# Substitutions in a minibinder against an alcohol dehydrogenase-like protein

Our target was a bacterial alcohol dehydrogenase-like N-terminal domain-containing protein.

Target sequence: MTYAYGATAATNPLEKLTIQRRDVGHHDVKIDIAYCGVCHSDIHQVRSEWDGTQYPCVPGHEIVGRVTEVGKHVSKFHVGDLVGVGCIVDSCRHCTDCEEGLENYCDNMVGTYNFPTPDAPGYTLGGYSQHIVVDEKALLQIEI

Starting minibinder: HYSPKEVVEKAKQLVEEINKDNPDAKEAEKLIEQIREGDPDEEALDEIRLLMMQLIENGKLDYLSFLNFFLDIEYKADYGYHYLFMPNLFN

Here is the predicted structure of the unmutated complex.
């Protein structure tokens, strides 16, 4: 359980929500969110201007935070590391676009919020929250 | 529509009003609406953010109210990406 700010309908202001994050899997990293950027796209998605916003919607895809937990197969990141998460949290890694660093064009791309995913609630919940769990491949190392 | 500098001036006046011993709620609401009518640029939004963070630090404004206010003014702006940080207020 964690707290988040999100909208429950297109016409509602953001409100405090309680959400569920997935447990840390073998390739996952848990991040305590220190900062989340506000992007123009966040309000457009909350207002359902791009079709089919799933509610409650927790936006935010410019995340900065510190690692608090790593999965047992994660060796590149360690507890205490300063990391970032951008607009993508998953991709296939095998298509031409992924191999060329164009993961946002991957047919199996998963966005940081409001994108279909098998994890509950069926779509991703973004960075307007206390912490997030993402696959290690979604992390960006921030120099300290 | 108010220019970036005018919007910042309205935000300064709002902070001054809220910090009074006996704030005038009507004046504060008027200033809020004038800021919403403004056309801030990125620098103006950053200044407004810093001014509002002072109110949060002093316990005069809660973070969710600030966030909804800031999203409203960003939504009306025609320009680019803007920064707002989400401090760890729940711990």

Every structure and binding outcome here was computed, and none was measured.

## The binder's strand and tail

We began with N88K, in the tail that follows the binder's strand. The predicted verdict was an equivalent binder. N88 only grazed target A34, and the lysine could not be placed reliably. The starting design remained the parent, the best design so far and the basis for the next step.

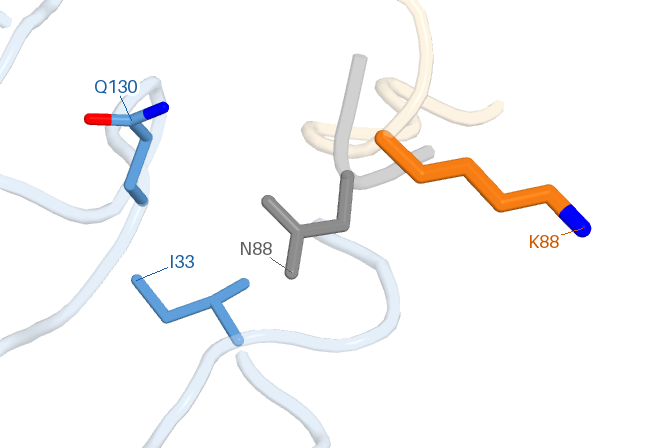
N88K with target I33 and Q130, the old side chain in gray, the new in orange and the target in blue. In every panel, a dashed line is a polar contact in that particular model; the discussion ignores those that don't recur across predictions.

Next door, within the strand, came P87M. Against the parent, it was predicted to win on binding. Proline had only brushed target A34, whereas M87 formed a backbone hydrogen bond with target C36 and lay against V38. Binder F85 also paired its backbone with target V38, and contacts along the binder's fourth helix shifted. Proline has no amide hydrogen to donate, so replacing it plausibly let the two strands pair. P87M was carried forward.

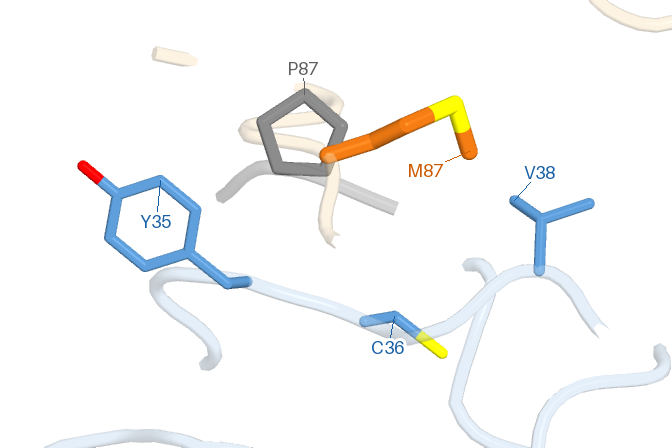
P87M with target Y35, C36 and V38, the old binder laid onto the new pose.

The following step repeated N88K on this new parent. The binder was modelled as far tighter, and the lysine stayed. Both side chains rested on target Y35, while binder M86 gained contact with target E62 and binder E74 lost a hydrogen bond to target H40. Those changes hardly explain so large a gain. Notice, though, that the same substitution paid off only once M87 was present.

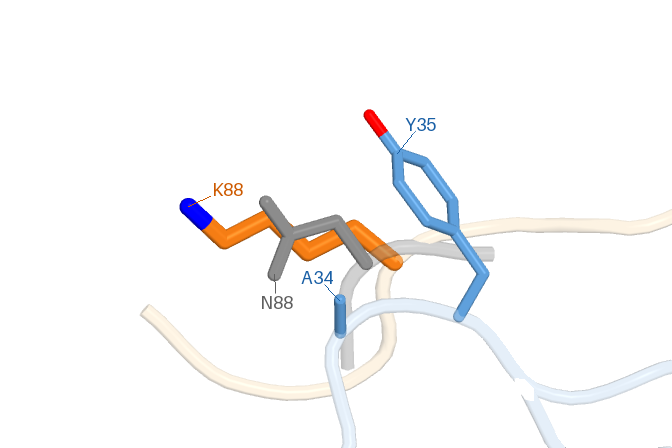
N88K beside target A34 and Y35.

Then came Y81L and L89T, in the loops on either side of the strand. In the prediction, the pair appeared highly detrimental to binding, and it was dropped. L81 exchanged tyrosine's contact with target S41 for a glancing one with H40. L89 had nestled against target Y5 and Y128, but T89 moved to target I33, A34 and Y35. Binder L67 and L71 also lost target V38, and the backbone pairing changed register. Losing the hydrophobic anchor at 89 may have mattered, although neither substitution was tested alone.

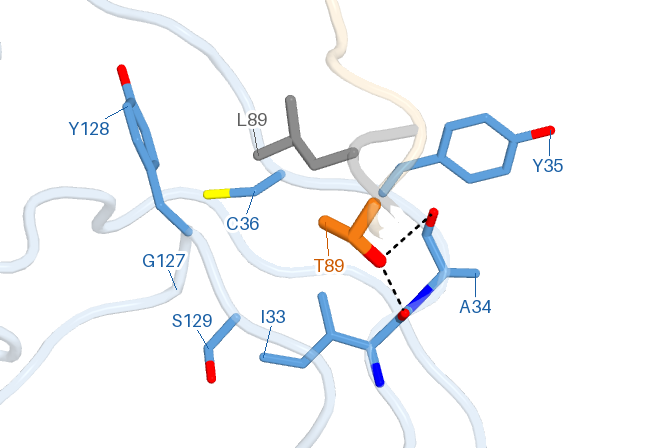
L89T with target I33, A34, Y35 and Y128.

With K88I, the binder was expected to bind the target less readily, so lysine remained. Isoleucine still met target Y35, but binder M86 lost target V64. Perhaps a side chain that branches close to the backbone suited this loop less well than a flexible lysine.

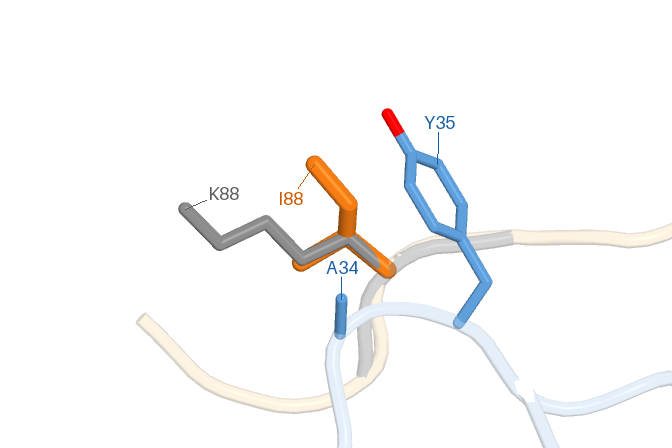
K88I beside target A34 and Y35.

## The loop between helix and strand

A77Q, just past the binder's fourth helix, was computed to be affinity-neutral and was not kept. Alanine had no consistent partner, and the longer glutamine only skimmed target H40, apparently too lightly to matter.

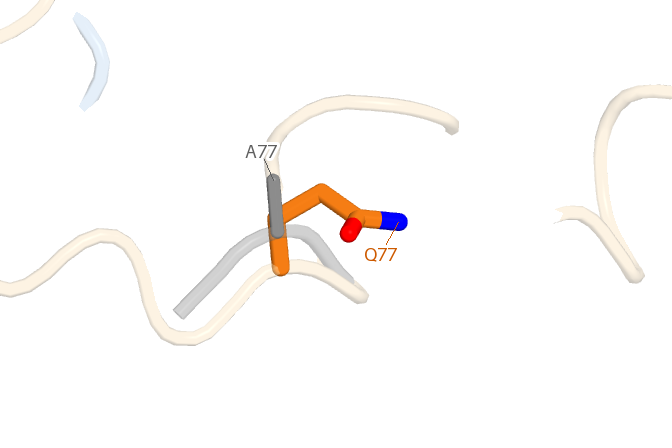
A77Q, with no target residue near enough to draw.

Farther along this loop, Y81F removed a hydroxyl. The verdict was a predicted equivalent, leaving the parent unchanged. Tyrosine had leaned on target S41, while phenylalanine made no lasting contact, which suggested that this interaction was dispensable.

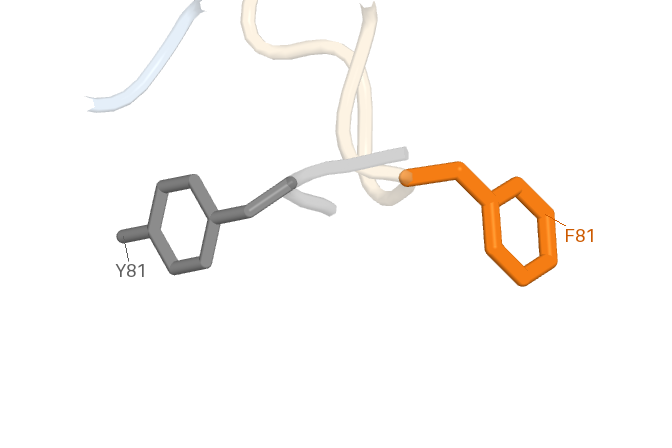
Y81F, with the old binder laid onto the new pose and no target residue nearby.

## Around the target's strand and neighboring helix

In the middle of the binder's strand came F85M. Against the parent, it was predicted to lose on binding, and it was set aside. Methionine preserved both the backbone bond and the packing with target V38. Yet target H40 lost its contact with binder E74 and its backbone pairing with binder Y83. The rigid ring may have braced these neighbors better than a flexible chain could.

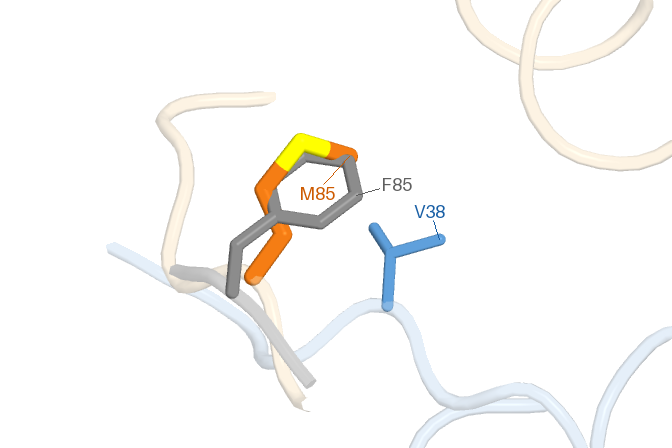
F85M beside target V38.

One position earlier, L84I left the binder modelled as on par with the parent. Isoleucine retained leucine's contacts with target G37 and C39 and also reached E62. The two similarly sized hydrophobic residues seemed interchangeable here, and leucine stayed.

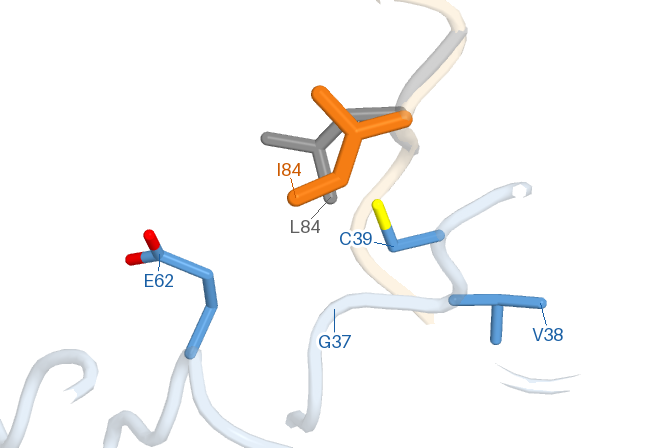
L84I with target G37, V38, C39 and E62.

On the binder's fourth helix, L71V shortened a side chain. It appeared severely detrimental to predicted binding and was rejected. Leucine had spanned target V38 and I43. Valine reached only I43, and binder Y75 lost target H44 as well. Hydrophobicity alone was apparently insufficient, because bridging the target's strand and helix also took length.

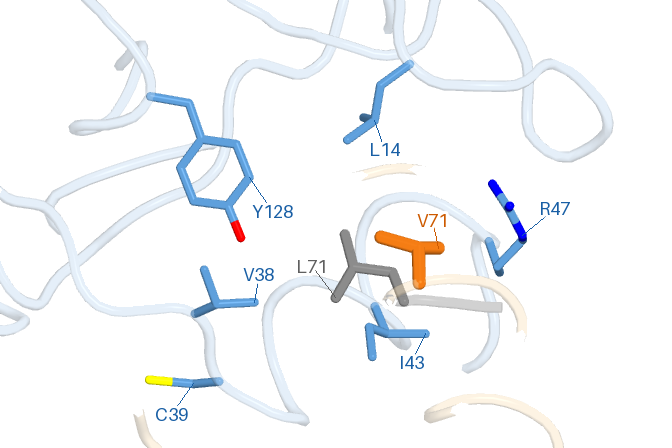
L71V with target L14, V38, I43 and Y128.

With G80H, in the connecting loop, the binder was expected to bind as before. Glycine had grazed target H40, and histidine found no regular partner. The added ring seemed to lie outside the interface, and the parent stood.

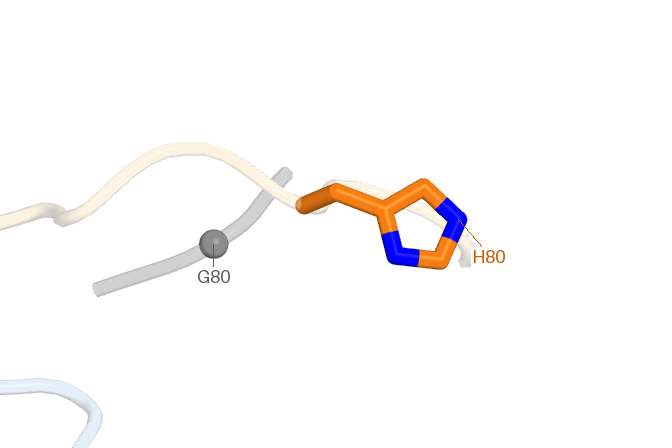
G80H, with no target residue within drawing range.

Back on the strand, M87F was computed to reduce affinity sharply, so methionine stayed. Phenylalanine still paired with the backbone of target C36 and touched V38, but binder Y83 lost its backbone pairing with target H40. The local contacts did not explain the size of the loss. Possibly the ring was too bulky for a space that methionine could adapt to.

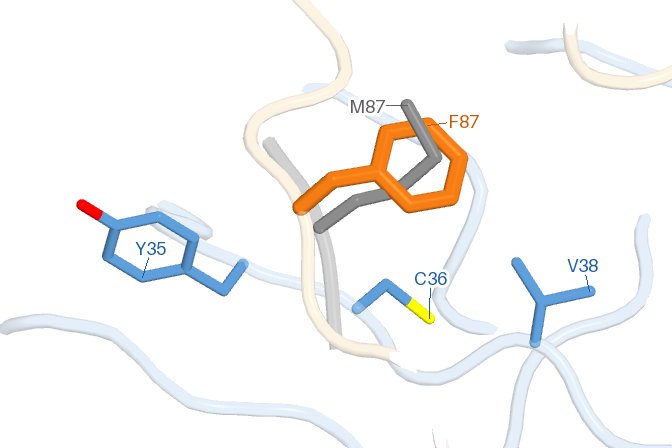
M87F with target Y35, C36 and V38.

The next step combined M86R in the strand with K88Y in the tail. The predicted verdict was a badly impaired binder, and both were discarded. M86 had covered target Y35, C36, G37, E62 and V64, with binder K88 also resting on Y35. Neither replacement had a reliable position. A charge may have been unwelcome on that largely nonpolar patch, even with target E62 nearby, but we cannot separate it from the effect of the new tyrosine.

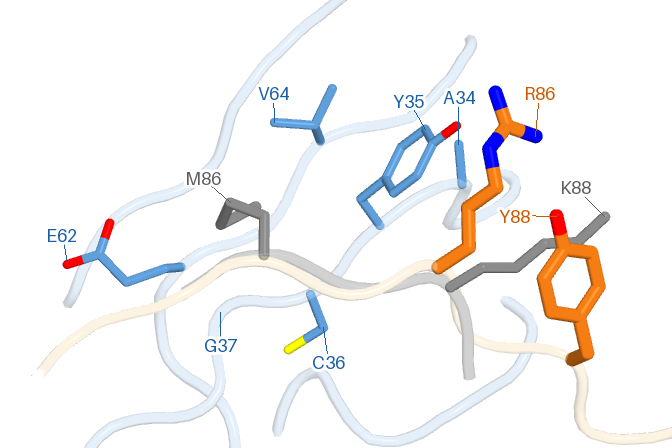
M86R and K88Y laid onto the earlier design's pose, with target Y35, C36, E62 and V64.

Then N68A in the helix was paired with M87V in the strand. Against the parent, they were predicted to lose heavily, and neither was kept. N68 had touched target P13 and L14 and hydrogen-bonded to the backbone of L14, while M87 had held target C36 and V38. The placement of both new residues was uncertain. Alanine cannot make that side-chain bond and valine has less reach than methionine, so either could have contributed.

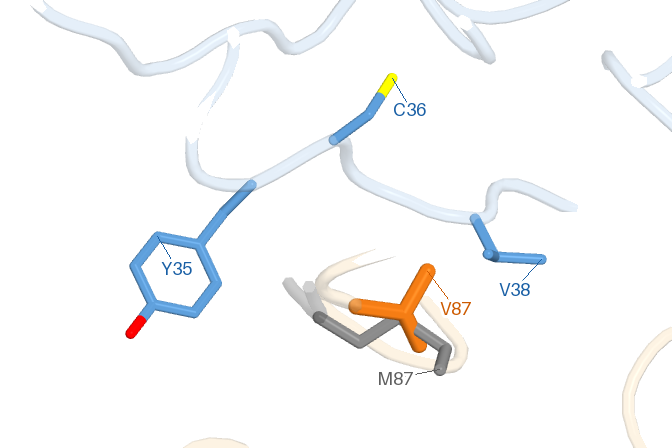
M87V with target Y35, C36 and V38.

E74L in the helix came with Y79F in the connecting loop. This binder was modelled as tighter and became the parent. Leucine lay against target H40, as glutamate had, while F79 gave up tyrosine's faint touch on that histidine. No new contact accounted for the gain. An uncharged side chain at 74 may have been easier to bury, but the credit belonged to the pair.

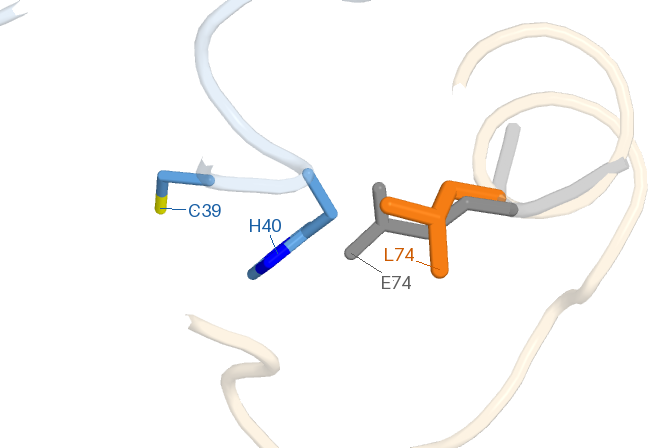
E74L beside target C39 and H40.

L84E put a charge on the binder's strand. It appeared inconsequential for predicted binding and was not adopted. Glutamate kept the contact with target C39, lost G37 and sat near the target's negatively charged E62. That even this was tolerated suggested a forgiving, perhaps partly exposed, position.

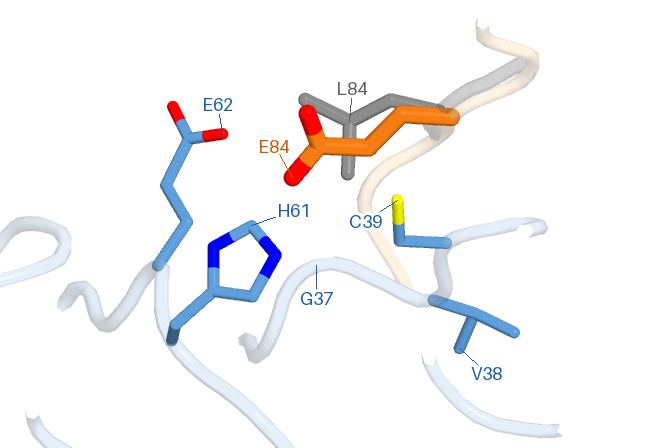
L84E with target G37, C39, H61 and E62.

## Aromatic residues of the helix and tail

Another step joined Y75G in the helix with F90R in the tail. The binder was now expected to bind far less readily, and the parent was retained. Y75 had lain across target I43, H44 and R47, whereas glycine only brushed the first two. F90 had sat among target Y3, A4, Y5, S129 and Q130, whereas R90 offered just a hydrogen bond from its backbone to Y5. Binder Y83 again lost its pairing with target H40. Losing either ring could have been costly, and new contacts from binder L71 and L89 did not compensate.

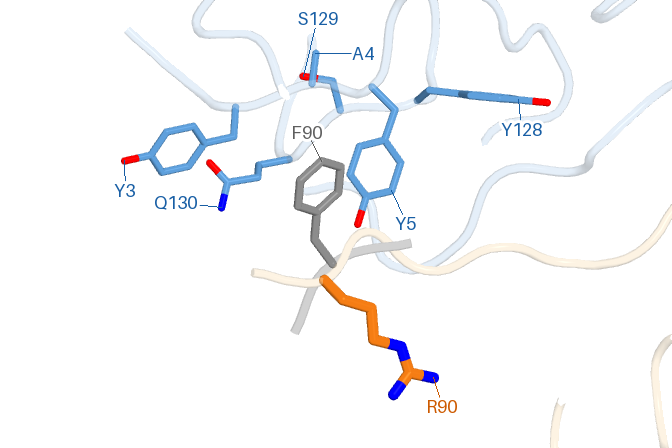
F90R with target Y3, A4, Y5, S129 and Q130.

## The whole interface

The best design carried E74L, Y79F, P87M and N88K. It was predicted to bind far better than the start, with a confidently modelled interface.

Final sequence: HYSPKEVVEKAKQLVEEINKDNPDAKEAEKLIEQIREGDPDEEALDEIRLLMMQLIENGKLDYLSFLNFFLDILYKADFGYHYLFMMKLFN

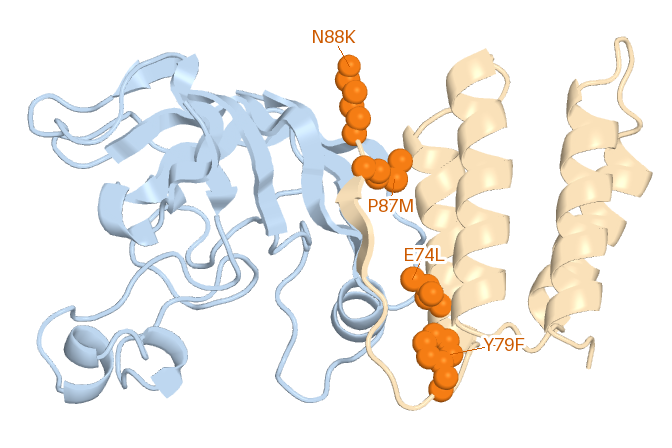
The final complex, with the target pale blue, the binder pale orange and the side chains that differ from the start as orange spheres.

So what did this target want? The predictions favored backbone pairing, with binder M87, F85 and Y83 bonded to target C36, V38 and H40, respectively. They preferred methionine over proline or phenylalanine at 87, a ring at 85 and, once M87 was present, lysine at 88. On the helix, they favored a hydrophobic residue at 71 long enough to span target V38 and I43, and leucine at 74 when paired with F79.

The best model also retained N68, Y75, M86, L89 and F90, although these binder residues were changed only in pairs. Binder Y63, L64 and L67 covered the patch around target Y5, and binder D72 formed a salt bridge with target R47, but none of those was varied. Binder positions 77, 80, 81 and 84 tolerated their single substitutions without gain.

Above all, the predictions argued against interrupting the strand or shortening L71 and, less certainly, against trading broad hydrophobic contacts for charged or tiny residues.